Q: The target is a DUF2935 domain-containing protein from Bacillota.

Target sequence: MLFVYGDKMPLRILDEADFWKQQEAEHTVVIRQLVHNLEPRFVRALQVWEQMLERTRAAVRRMIELFVWTDPRAAAVFHGELLHLIDHCLRESRAFIHLLDQLGVESPAMYSNPTVMVVLNHIRRESEYFIGVAQAILAGHRRYTVQGAAAG

Starting minibinder: MSLSPRVLKKLLKESGAKTPEEFEEAWYRYAREVDPDGLARFRLALYAAGDEEERREFWEAMFELYR

This is the structural model for those sequences.
Amino acid sequence: MLFVYGDKMPLRILDEADFWKQQEAEHTVVIRQLVHNLEPRFVRALQVWEQMLERTRAAVRRMIELFVWTDPRAAAVFHGELLHLIDHCLRESRAFIHLLDQLGVESPAMYSNPTVMVVLNHIRRESEYFIGVAQAILAGHRRYTVQGAAAG
Amino acid sequence: MSLSPRVLKKLLKESGAKTPEEFEEAWYRYAREVDPDGLARFRLALYAAGDEEERREFWEAMFELYR
Repeated sequence: MLFVYGDKMPLRILDEADFWKQQEAEHTVVIRQLVHNLEPRFVRALQVWEQMLERTRAAVRRMIELFVWTDPRAAAVFHGELLHLIDHCLRESRAFIHLLDQLGVESPAMYSNPTVMVVLNHIRRESEYFIGVAQAILAGHRRYTVQGAAAG
Repeated sequence: MSLSPRVLKKLLKESGAKTPEEFEEAWYRYAREVDPDGLARFRLALYAAGDEEERREFWEAMFELYR
């Protein structure tokens, strides 16, 4: 399936980022709503993270708009911005996973509740899945481009 | 679409789900209709993340926490 996108990698990876950034932002709300007596410092951290993730998603959606409305030749000028944005998305997801790990270790409201921990572990795996898929798309595109160039 | 608290609370009430399995089925039915591409991504993430037992535990936890 990766090669179905071929030279349309920008839209493929942006579609993934759009979906998963929305999911990560929703996960901050899920945790705050489901964890009874969550410590105020973690409530505030999750609120800040919700805003950050929503802003990242908005940037992703703006980039999708640029690639949809711009002819392919002109769109090439945005390739550097695309790669920078995707790199930001991945670093942000890794930092979000770190926050989730901190919750599981440092929040008594979290670690004293096995039911909540099941949800936390699932949420963590979803962010890991996004990172893996995005990296695979980037690696597949690089191989596709290198093979085409080397044919000369 | 996947774990939205607004959607899940509404689905639980409107479906009348009495078990985690009924809740999961209601969610899949909703997701298939409104966002089949998102459902496909969620299913790949869920299956890559764990086995059938972990999936069952997840929906048991969601049902307990949202009811």

Every structure and binding outcome here is computed, and nothing has been measured.

For round 1, determine whether the binder's P5V variant retains, exceeds or falls short of the starting design's predicted binding.

A: It far exceeds it and becomes the running best. In the binder's first helix, proline touches target V30 and Q33, while valine reaches Q33 and L34, a plausible hydrophobic partner. Binder E64 gains a hydrogen bond to target T115, L65 replaces M62 against target V119, and A49 loses its backbone bond to target R125. These trades don't fully explain so large a gain.

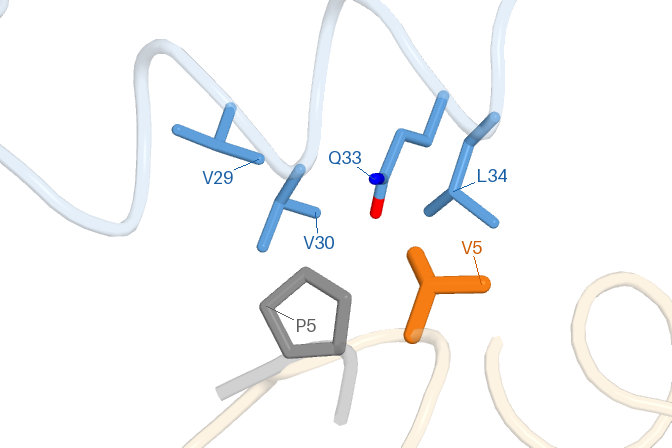
P5V, with the old side chain gray, the new one orange, and target V29, V30, Q33 and L34 blue. Here and below, any dashes link polar atoms that lie close in one sampled model; the discussion ignores those that don't recur across predictions.

Q: If F42M were made, would you predict a stronger or weaker binder?

A: Weaker. In the binder's third helix, phenylalanine rests against target H122, whereas methionine turns to target F19 and W20. Binder R41, A49 and L65 also lose contacts. The rigid ring may support this region better than a flexible chain.

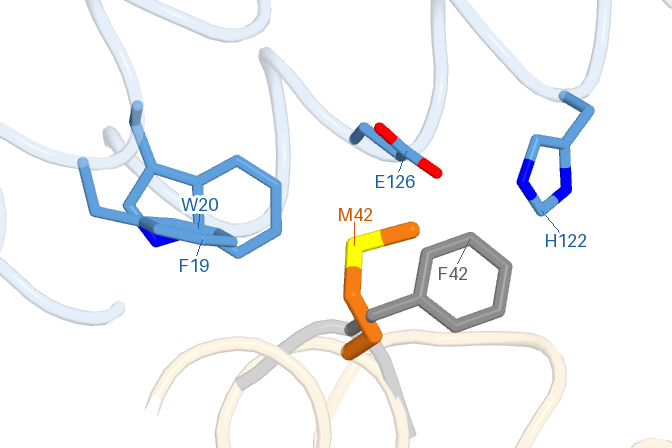
F42M beside target F19, W20, H122 and E126.

Q: What's the predicted binding verdict on L46M?

A: Indifferent: no real change, so it isn't kept. This third-helix leucine only grazes target H122, and methionine makes fuller contact. Binder R41 gains target D15 while L65 loses target V119, so the differences may cancel.

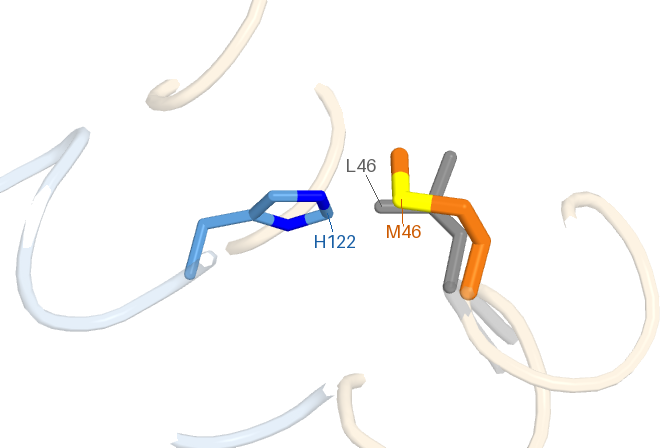
L46M beside target H122.

Q: Does R41E retain, exceed or fall short of the running best's predicted binding?

A: It falls far short, with no reliable binding arrangement. The third-helix arginine lies against target F19 and forms a salt bridge with target E16. Glutamate would probably be repelled by that acidic partner.

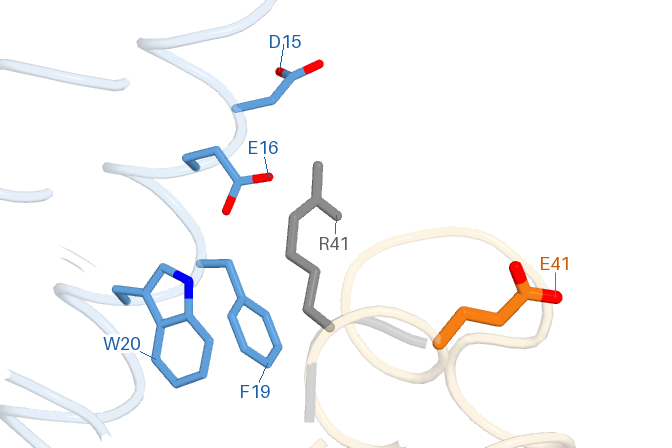
R41E laid onto the earlier pose, with target D15, E16, F19 and W20.

Q: Would A45W make a stronger or weaker binder in the predictions?

A: Much weaker, and the model cannot place it with confidence. The alanine, also in the third helix, nestles against target W20 and Y129. There is probably too little room for tryptophan.

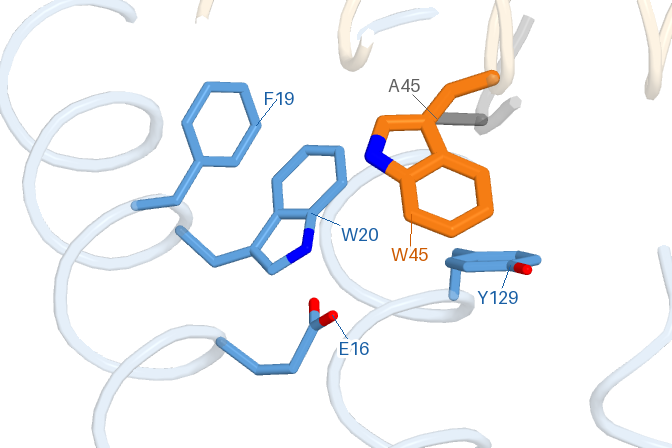
A45W beside target E16, F19, W20 and Y129.

Q: What's the computed verdict on A45E, L65A and Y66R together?

A: Strongly unfavorable, with no dependable complex. In the binder's fourth helix, L65 covers target L34, T115, V116 and V119, and Y66 also leans on L34. The changes remove hydrophobic bulk there and put a charge by target W20 and Y129. Any of them could be responsible.

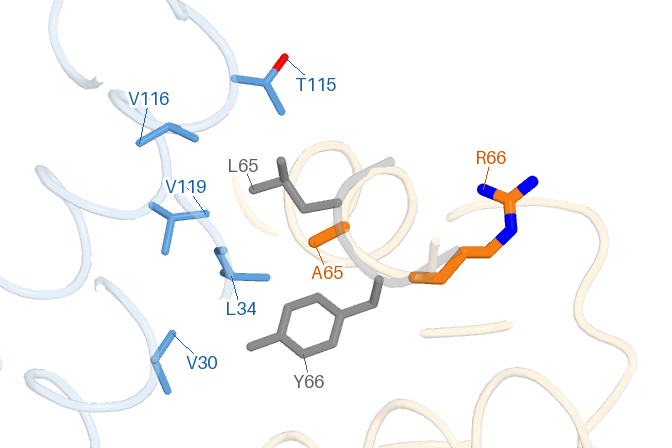
L65A and Y66R laid onto the earlier pose, with target V30, L34, T115, V116 and V119.

Q: How does a variant with L44A, L65I and Y66R compare with the running best in predicted binding?

A: It falls far short. Binder position 44, in the third helix, only brushes target Y129 before and after. Isoleucine at 65 keeps just target L34, and arginine at 66 finds no lasting partner. The binder moves, with V5 leaving target Q33 and L34 and F42 leaving H122. Poorer hydrophobic coverage is a plausible cause, though no change is isolated.

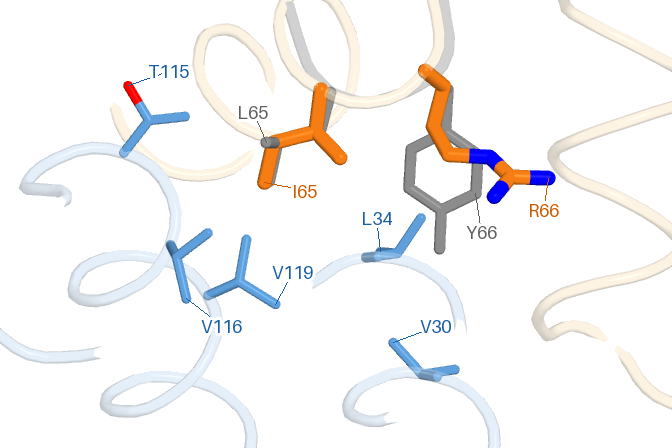
L65I and Y66R beside target V30, L34, T115, V116 and V119.

Q: If A45D were made, would you expect a stronger or weaker binder?

A: Much weaker. Aspartate keeps alanine's contacts with target W20 and Y129 but brings its negative charge up to target E126. Binder A48 loses target Y129. Crowding and repulsion probably outweigh a new salt bridge from binder R41 to target D15.

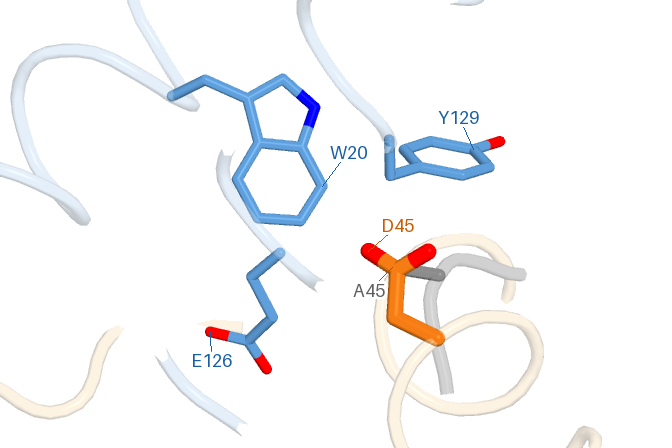
A45D beside target W20, E126 and Y129.

Q: What's the predicted verdict on S2N, L3F and A49M?

A: Unfavorable: much weaker binding. In the binder's opening loop, S2 hydrogen-bonds to target Q23 and L3 contacts target V30 and I123; their replacements only skim the surface. In the third helix, methionine at 49 keeps target R125, adding a backbone bond to it and contact with E126. Binder M1 gains target F19, while R41 and F42 lose contacts. The loosened loop may matter, but the effects can't be separated.

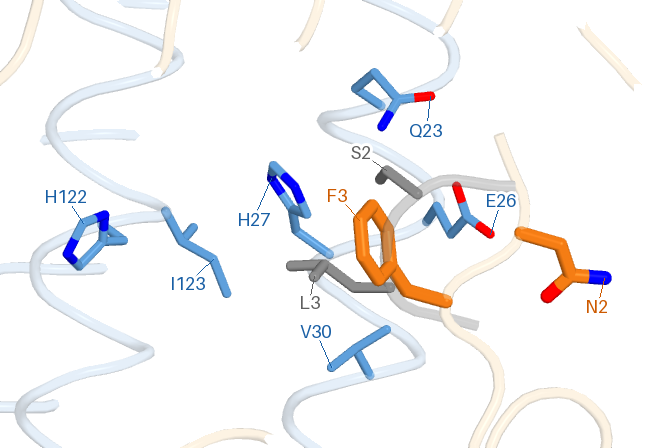
L3F and S2N beside target Q23, E26, H27, V30, H122 and I123.

Q: Does combining S2T, A45T and A61N retain, exceed or fall short of the running best's predicted binding?

A: It falls far short, and no trustworthy placement emerges. The changes alter the serine bonded to target Q23, the alanine against target W20 and Y129, and a fourth-helix alanine against target V118. Larger polar groups may fit poorly at either alanine site, though no single cause is established.

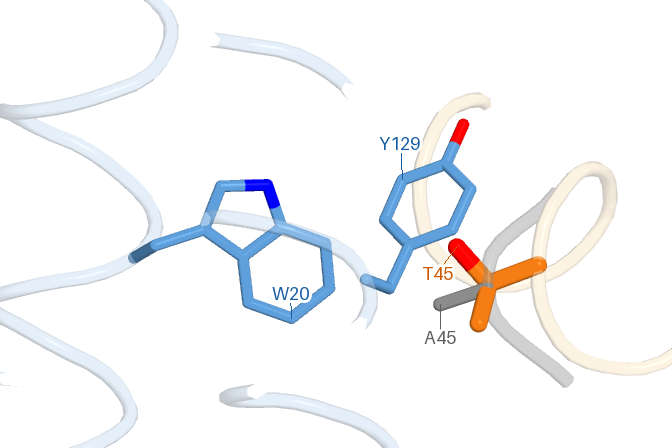
A45T laid onto the earlier pose, with target W20 and Y129.

Q: Would you predict a stronger or weaker binder with A45Y?

A: Weaker. Tyrosine keeps target W20 and Y129 and reaches E126. Binder R41 trades close contact with target E16 for D15, A49 loses target R125, and L65 loses target V119. Extra bulk probably disturbs the fit, although size alone can't explain why tyrosine does less harm than aspartate.

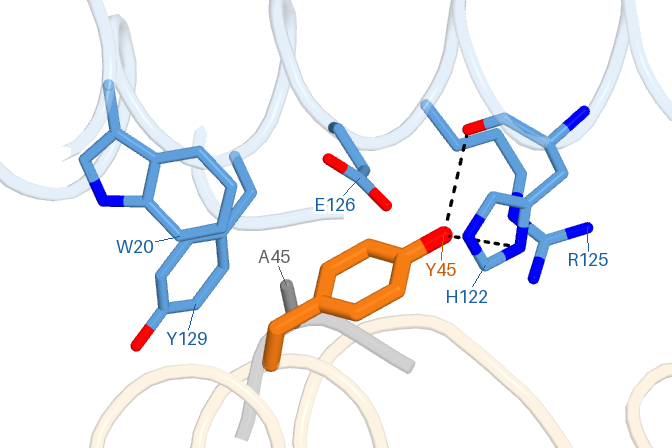
A45Y beside target W20, H122, R125, E126 and Y129.

Q: What's the modelled binding verdict on R41I?

A: Strongly unfavorable, with no convincing bound arrangement. Isoleucine could in principle suit target F19, but it cannot replace the salt bridge to target E16. Together with R41E, this suggests that arginine's positive charge and reach matter.

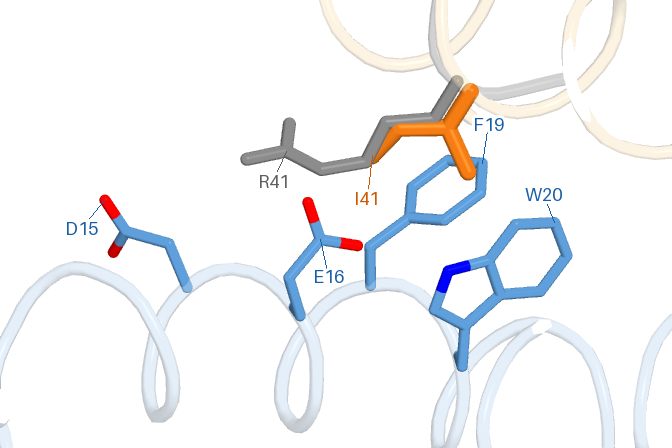
R41I laid onto the earlier pose, with target D15, E16, F19 and W20.

Q: Determine whether S2Y retains, exceeds or falls short of the running best's predicted binding.

A: It retains it, and the running best stands. Serine's hydrogen bond to target Q23 gives way to a backbone bond, and tyrosine meets target F19. Binder V5 gains target V30, R41 trades close contact with target E16 for D15, and F42 loses target H122. This loop position seems able to accommodate a ring.

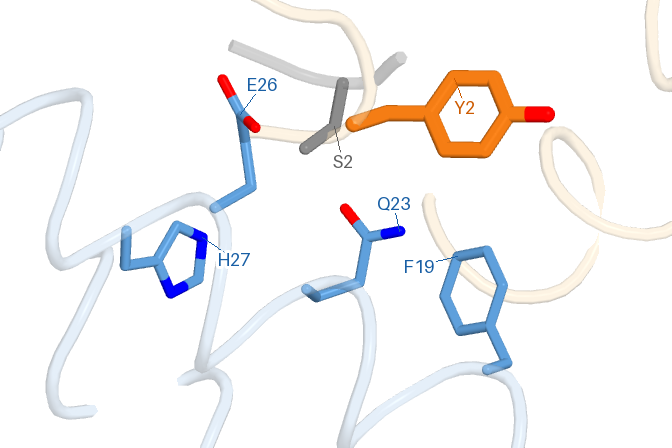
S2Y beside target F19, Q23, E26 and H27.

Q: If L3F, V5L and L44F were made, would the predicted binder be stronger or weaker?

A: Weaker. Binder position 3 moves from target V30 and I123 to F19 and Q23, with a backbone bond to Q23. Position 5 leaves target Q33 and L34 for H27, and F44 settles against target Y129. Binder S4 and R6 gain contact with target E26, while L65 loses target V119. The new contacts apparently don't repay the losses, but no one change can be blamed.

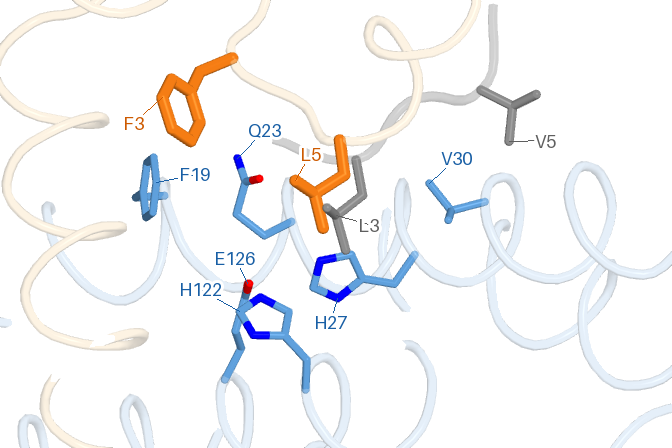
L3F and V5L, with the old binder laid onto the new pose, beside target F19, Q23, H27, V30, H122 and E126.

Q: What's the predicted verdict on V5E, A45I and L65A?

A: Unfavorable: much weaker binding, with no reliable placement. The changes put a charge by target L34, add branched bulk against target W20 and Y129, and shorten the leucine covering target V116 and V119. Each could plausibly hurt.

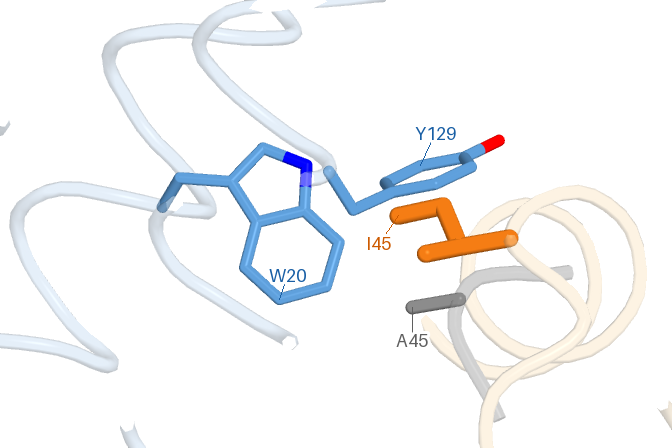
A45I laid onto the earlier pose, with target W20 and Y129.

Q: Does G50S retain, exceed or fall short of the running best's predicted binding?

A: It exceeds it and joins P5V in the running best. The glycine, in the loop after the binder's third helix, has no consistent partner. Serine hydrogen-bonds to target R125, which probably explains the gain. Binder R41 also trades close contact with target E16 for D15.

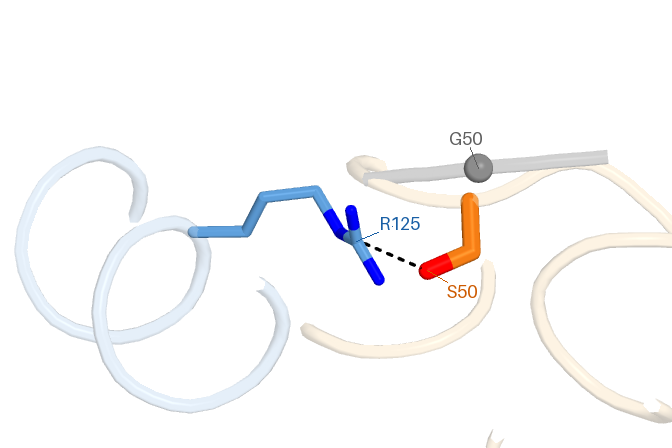
G50S beside target R125.

Q: With S4R, L46M and A49T, would you predict a stronger or weaker binder?

A: Stronger, and all three are kept. In the opening loop, serine's backbone bond to target E26 gives way to an arginine salt bridge, despite the positive target R57 nearby. M46 meets target H122 more fully, and T49 keeps the backbone bond and contact with target R125 while adding Y129.

The binder repositions, gaining backbone bonds from L3 to target Q23 and from V5 and R6 to target E26. V5 leaves target Q33 and L34, and F42 leaves H122. L46M alone made no real difference earlier, so credit can only go to the combination.

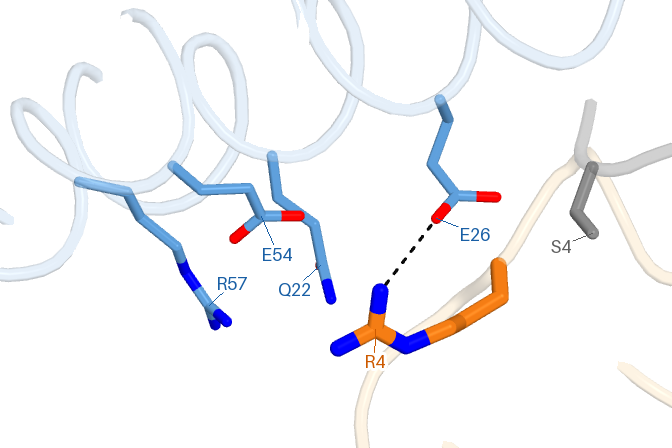
S4R, with the old binder laid onto the new pose, beside target Q22, E26, E54 and R57.

Q: Which design is best overall?

A: The one carrying S4R, P5V, L46M, A49T and G50S. It is predicted to bind far better than the start, with a confidently modelled interface.

Final sequence: MSLRVRVLKKLLKESGAKTPEEFEEAWYRYAREVDPDGLARFRLAMYATSDEEERREFWEAMFELYR

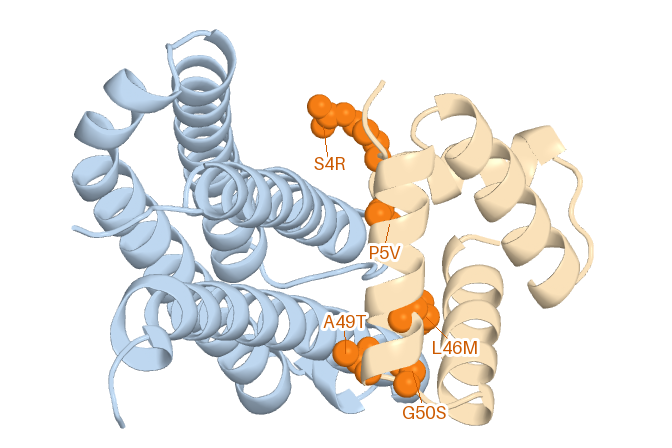
The final complex, with the target pale blue, the binder pale orange and side chains that differ from the start as orange spheres.

Q: What does this target want from a binder?

A: The predictions favor arginine at binder position 41, paired with target E16, and a small alanine at 45 against target W20 and Y129. They also favor valine over proline at 5, phenylalanine over methionine at 42, and a serine at 50 that hydrogen-bonds to target R125.

In the best design, binder R4 and R6 form salt bridges with target E26, and R6 also pairs with target E50. Binder M46 and F58 meet target H122, while A61, M62, L65 and Y66 cover the largely hydrophobic surface of target L34, T115, V116, V118 and V119. These roles are less certain, since they rest mostly on modelled contacts and combined changes.

The predictions argue against losing the positive charge at 41 or putting bulk or negative charge at 45. More tentatively, they argue against giving up the leucine at 65 and the aromatic ring at 66.